# Fitting an antibody to a charged helix and its neighboring loop

How does an antibody grip a surface where charged side chains sit beside exposed backbone and small nonpolar patches? Covering a polar group strips away its water, a cost that a new partner should repay, while nonpolar patches call for a close fit. This site, on an ATP-binding protein from Pseudomonadota, poses both problems along a helix and the loop that follows it.

Target sequence, possibly one domain of the protein: MKETIMNTADMVIHVHPELDAQARTDLERKLMGHVGVDCAEFDHLPHPHSLMVKYDPDAVEGMELLQMVRKLDPVASMVGL

Starting antibody Fv: VH: QVQLVQSGAEVKKPGSSVKVSCKASGGSLSKLFISWVRQAPGQGLEWMGWIDPFEGKTNYAQKFQGRVIITADESSNTAYMELNSLKSEDTAVYYCAKVYIVFDVDDRKFYPNMIGIWGQGTMVTVSS VL: DIVLTQTPLSLPVSLGDQASISCRSSQSVLDVEGDDTLHWYLQKPGQSPKLLIYKVSNRLSGVPDRFSGSGSGTDFTLKISRVEAEDLGVYFCSQTDASQLITFGAGTKLELK

Computed backbone of the complex, before any changes:
């Protein structure tokens, strides 16, 4: 089996400001534990409710990751479009 | 991508202990479950246990219960496996590996899914 | 507590052959999400095992499409449509049960005739 070059995509998700630190940590671990996710970290001040996700789009869809976040915060949104 | 780098080969006498290290890079150890698996020469894979460093929770295979200690040190981003009371049949390559996880929303707990990225392995030879 | 039985234990092939490897579990392998937690690994000589297919049929990024997984219940199969030299090695099935224990099959050695 040859190692291939992995593709990486970036996504920023805004979550509700009232999600507490435990919920934000749970989201980081949930995403980081999913196959295809390289990085899932909330930003620091001034934007502590912006979740940055780096992932392999061939292994998992961006919308699937957003729906995982929306199970905890139904109004979570992807930055940009 | 998380990468796991293990400590070097060891030669041990029966009755002694070994402690193998597994350093994570490319991600925080506290966000990962880490599993340890061994493989005796010419044999199959034998799961030893896993650790959730965030919760401090471990789970060991019954065969190793009482002999194996799996720990993690967040400050050094390193997991450890210690095997005590070594015997010649403990001669094997010892692997650490990242375990992908699932989150159960009902109880808000993380559970192991499948082993993903493996370390390079550490040969431990037990001989007199 | 779950036993995975792989057959065959040795599978001699010529390059270009189709190959089929079976893994039978002693009981259901469903996880908390309702997915079958049956996975396939390849260990090439002198290397660490590598994940090929997870949850029965999902190929990991970089795994060629000549690899396919199928099955349900307690019977699962890994197929290679056209064996290449880089596919040689030992294939292991694996699962994580409801008690969060991980187990492996004994392995199937794919080797040249």

All structures and effects described here are computational predictions, with no experiment to confirm them. HC and LC mark the antibody's heavy and light chains, each numbered sequentially. Every mutant is made from the current lead and compared with it.

Initially, HC D52 and E55 in CDR-H2 pair with target R29. CDR-H3 runs from target D26 to V35, CDR-H1 meets target E28, M32 and E41, and the light chain touches the target's V35, D56 and N-terminus.

## HC D52W + HC R108L

With HC D52W + HC R108L, the modelled interaction gets weaker. Two salt bridges, HC D52 to target R29 and HC R108 to target D26, lose their antibody-side charges. The mutant cannot be placed reliably, so its contacts are unknown, and neither change can be blamed alone.

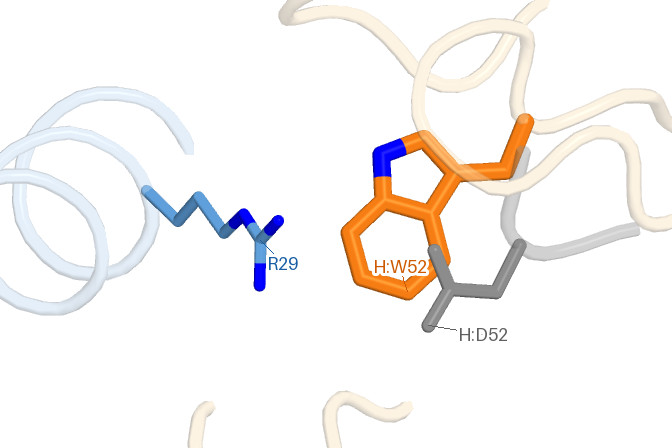
HC D52W beside target R29, with the old side chain gray, the new one orange and the target's residues blue. The close-ups each come from a single predicted structure, whose polar contacts are dashed; the text goes by what most predictions agree on, which may be fewer bonds.

## HC R108Y

HC R108Y comes out behind the starting design in the prediction. Tyrosine can donate a hydrogen bond but cannot balance the charge of target D26, which may explain the loss. No dependable bound structure is available to check this.

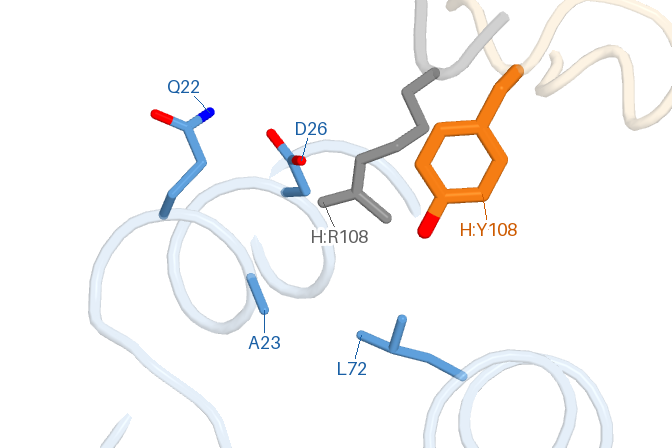
HC R108Y with target Q22, A23, D26 and L72.

## HC I101T

HC I101T, in CDR-H3, raises predicted affinity sharply and becomes the current lead. Threonine keeps the backbone-to-backbone hydrogen bond with target G33 but gives up isoleucine's packing there, while HC F103 gains contact with target L72. A smaller, more polar side chain may sit more comfortably beside exposed backbone, though the contacts hardly explain so large a gain.

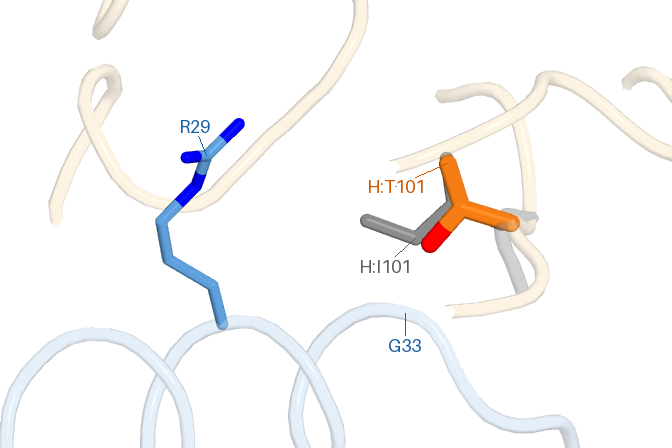
HC I101T with target R29 and G33.

## HC T101A + HC R108G

HC T101A + HC R108G is predicted to destabilize the complex greatly, and its binding geometry is uncertain. Glycine cannot form the salt bridge to target D26, and both changes could loosen CDR-H3, which holds target G33 through its backbone. Their effects cannot be separated.

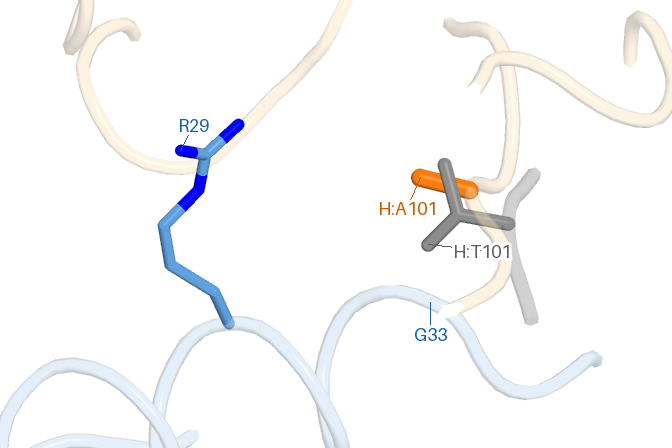
HC T101A with target R29 and G33.

## HC S28K + HC K31L

The CDR-H1 pair HC S28K + HC K31L comes out ahead in the prediction, and both changes are kept. HC K31 had a salt bridge to target E28 and a hydrogen bond to the target A40 backbone. Leucine gives these up, still rests against target E28 and M32, and adds R29. Nearby, HC L32 now meets target M32, and HC K28 grazes target E41, where serine had no regular partner.

Better nonpolar packing may outweigh the lost polar bonds, since even charged residues offer hydrocarbon stems to lean on. Either change could carry the gain, however.

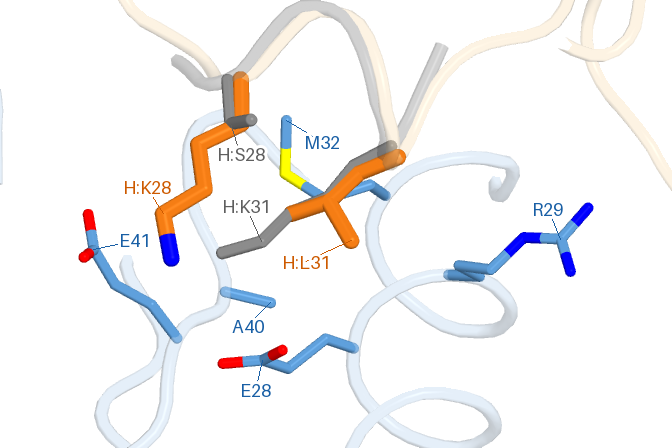
HC S28K + HC K31L with target E28, R29, M32, A40 and E41.

## HC K28D + LC Y54S

For HC K28D + LC Y54S, predicted affinity falls. Neither new residue stays in touch with the target. Framework residue LC Y54 no longer covers target V35, and LC S61 loses its hydrogen bond to target D56. Those losses could be responsible, as could repulsion between HC D28 and target E41.

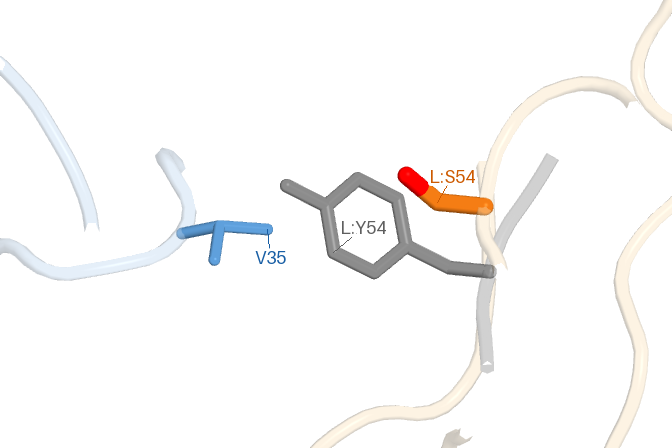
LC Y54S beside target V35.

## HC Y100L + HC F110M

HC Y100L + HC F110M makes the modelled interaction much weaker. HC Y100 spans target G33, H34 and V35, whereas leucine reaches only V35. HC F110 spans target D26, R29 and K30, whereas methionine reaches only R29. HC F103 also leaves target L72, though HC R108 picks up target Q22. Broad rings seem to supply coverage that these aliphatic side chains cannot.

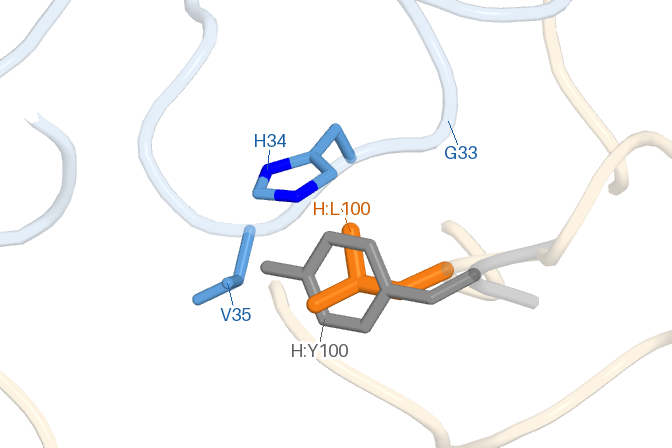
HC Y100L with target G33, H34 and V35.

## HC L32V + HC Y100R

HC L32V + HC Y100R lands far behind in the prediction. Valine still touches target M32, and arginine keeps tyrosine's packing partners while adding hydrogen bonds to the backbone of target M32, H34 and V37. Despite these and other gains, HC K98 and T101 lose their bonds to the backbone of target M32 and G33, respectively, and HC F103 leaves target D26. New bonds may be a poor bargain when they displace an existing network.

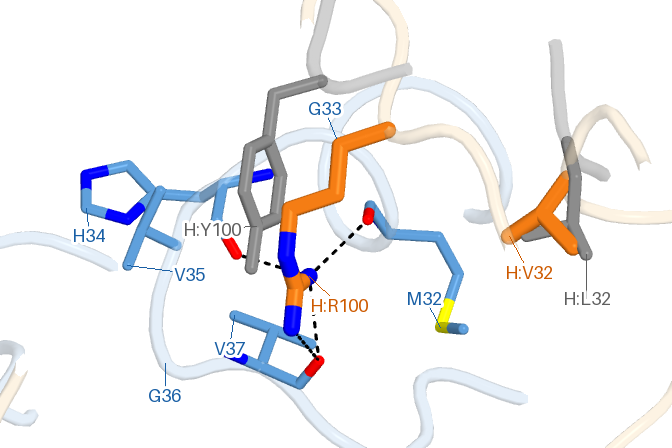
HC L32V + HC Y100R with target M32 through V37.

## HC V105Y

HC V105Y is predicted to stabilize the complex and joins the current lead. Valine at this CDR-H3 position touches only target L72. Tyrosine also lies against target K71 and hydrogen-bonds to the target M68 backbone. Its longer reach and polar tip probably outweigh the loss of HC F103's contact with target L72.

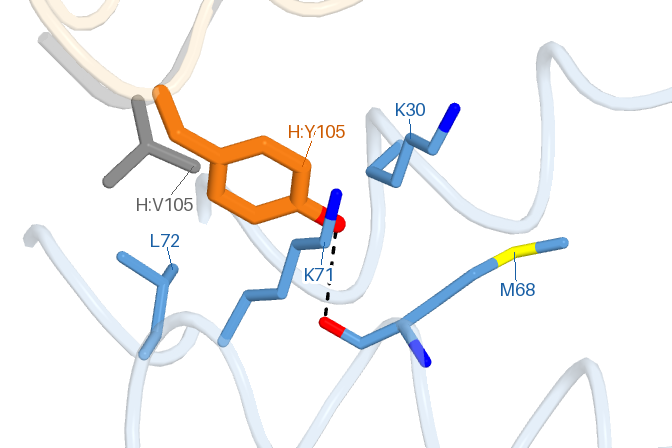
HC V105Y with target K30, M68, K71 and L72.

## HC M114I

HC M114I leaves predicted affinity about level and is not kept. Both side chains merely brush target V35, so this CDR-H3 position probably has little to gain or lose from the swap.

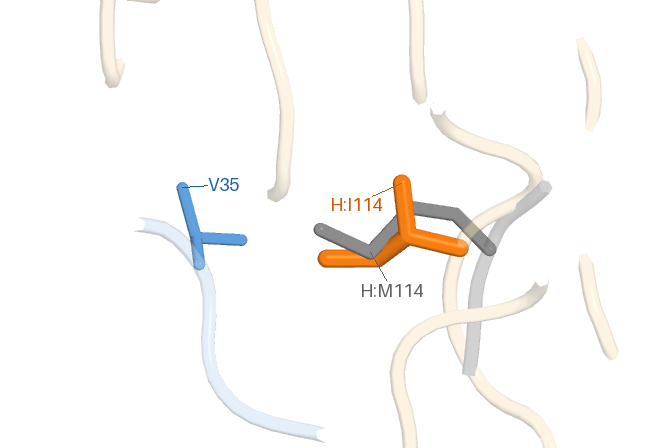
HC M114I beside target V35.

## HC L32I + LC L101R

With HC L32I + LC L101R, the modelled interaction gets stronger, and both changes carry forward. Isoleucine contacts target M32 as leucine did, while LC 101 in CDR-L3 has no consistent target partner before or after. The contacts do not reveal which change helps, or why.

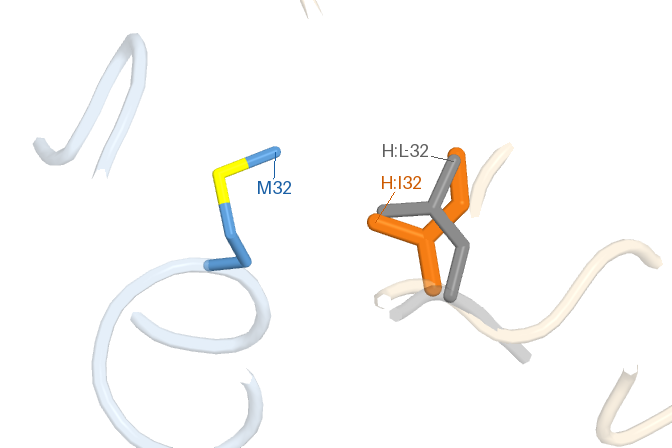
HC L32I beside target M32.

## HC F54Y + LC S99D

HC F54Y + LC S99D roughly ties in the prediction, so the current lead stands. The ring remains against target T25 and R29 and adds a hydrogen bond to target Q22, while LC 99 stays without a lasting contact. An exposed hydrogen bond often earns little because it replaces one with water.

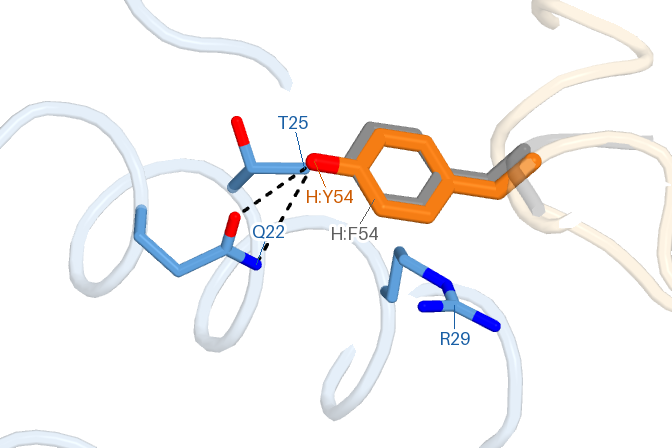
HC F54Y with target Q22, T25 and R29.

## LC L60F

LC L60F, in CDR-L2, makes no clear difference to the modelled interaction and is set aside. Phenylalanine settles against target V35, which leucine only skims. Extra coverage may add little where HC Y100 and LC Y54 already provide it.

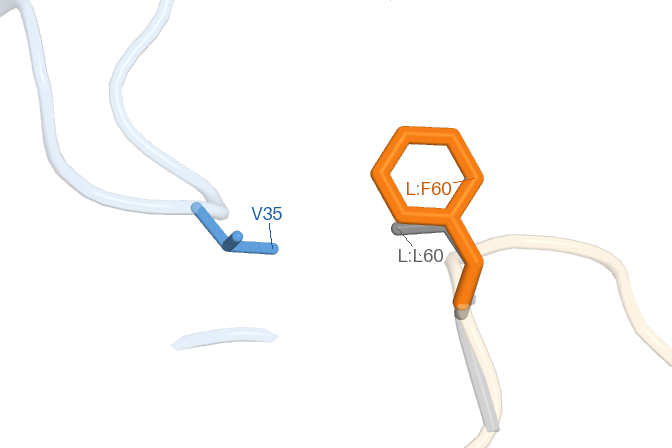
LC L60F beside target V35.

## HC Y100N

After HC Y100N, predicted affinity falls steeply. Asparagine retains target G33 but loses H34 and V35, and a new contact between HC Y105 and target K30 does not compensate. This single change is the clearest evidence that the target loop favors a broad aromatic side chain, consistent with the leucine and arginine mutants.

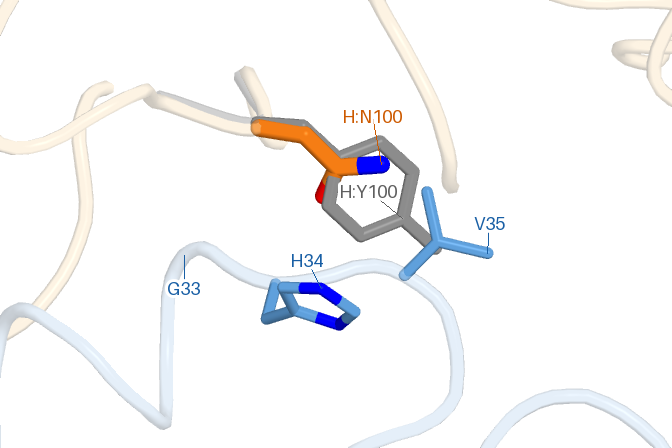
HC Y100N with target G33, H34 and V35.

## HC Y105D

HC Y105D comes out about even in the prediction, and tyrosine stays. Aspartate gives up target M68 and L72, keeps K71 and forms a salt bridge with target K30. HC Q1 also gains a hydrogen bond to target D38. Two quite different sets of contacts appear to be worth about the same.

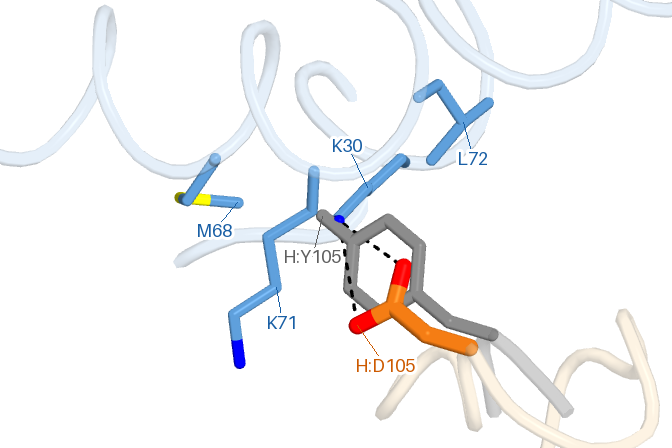
HC Y105D with target K30, M68, K71 and L72.

## HC G27P + HC D52G

HC G27P + HC D52G is predicted to destabilize the complex severely. Proline in CDR-H1 presses against target M32, but target R29 loses its salt bridges to both HC D52 and E55, and HC F54 leaves target T25. Disruption of the CDR-H2 contacts is a plausible cause, although proline's backbone restriction could contribute.

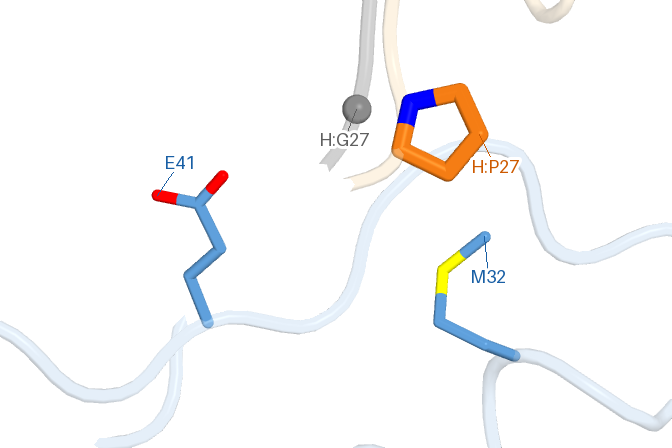
HC G27P with target M32 and E41.

## HC R108T

HC R108T weakens the modelled interaction and is dropped. The salt bridge to target D26 disappears, HC F103 and F110 lose their hold on that residue, and HC Y105 loses target L72. Arginine may both balance the charge and position its neighbors, which would fit the decline of every mutant that replaces it.

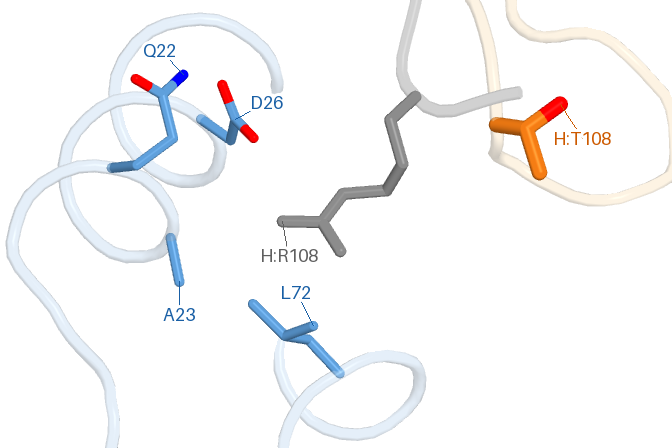
HC R108T with target Q22, A23, D26 and L72.

## HC S28K + HC K31L + HC L32I + HC I101T + HC V105Y + LC L101R

Together, these changes give the best design overall, far ahead of the start in the prediction and with a confidently modelled interface.

Final sequence: VH: QVQLVQSGAEVKKPGSSVKVSCKASGGKLSLIFISWVRQAPGQGLEWMGWIDPFEGKTNYAQKFQGRVIITADESSNTAYMELNSLKSEDTAVYYCAKVYTVFDYDDRKFYPNMIGIWGQGTMVTVSS VL: DIVLTQTPLSLPVSLGDQASISCRSSQSVLDVEGDDTLHWYLQKPGQSPKLLIYKVSNRLSGVPDRFSGSGSGTDFTLKISRVEAEDLGVYFCSQTDASQRITFGAGTKLELK

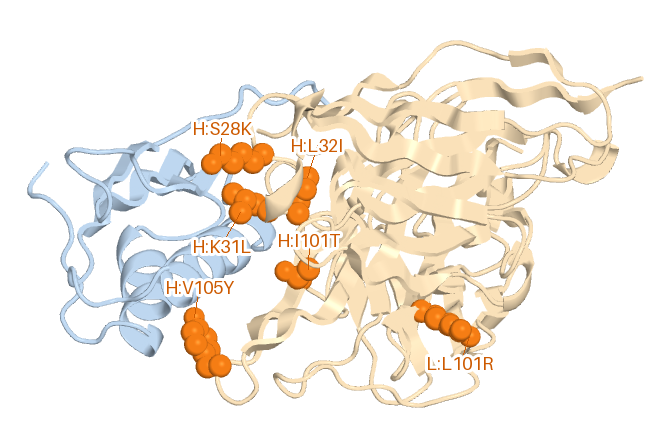
The final complex, with the target pale blue, the antibody pale orange and side chains that differ from the start as orange spheres.

## What this target wants from a binder

Along the helix, the predictions favor matched charges: HC D52 and E55 facing target R29, and HC R108 facing target D26, with rings at HC 54 and 110 alongside. On the loop, they favor tyrosine at HC 100 and threonine over isoleucine at HC 101, with the backbone bond to target G33 intact. HC 105 accepts either tyrosine reaching target M68, K71 and L72 or aspartate pairing with target K30.

Paired changes give more tentative support to nonpolar HC L31 and I32 around target M32, and to LC Y54 over target V35. The predictions argue against removing the helix's charge partners, replacing the central CDR-H3 rings, or adding hydrogen bonds at the expense of those already holding the target's backbone.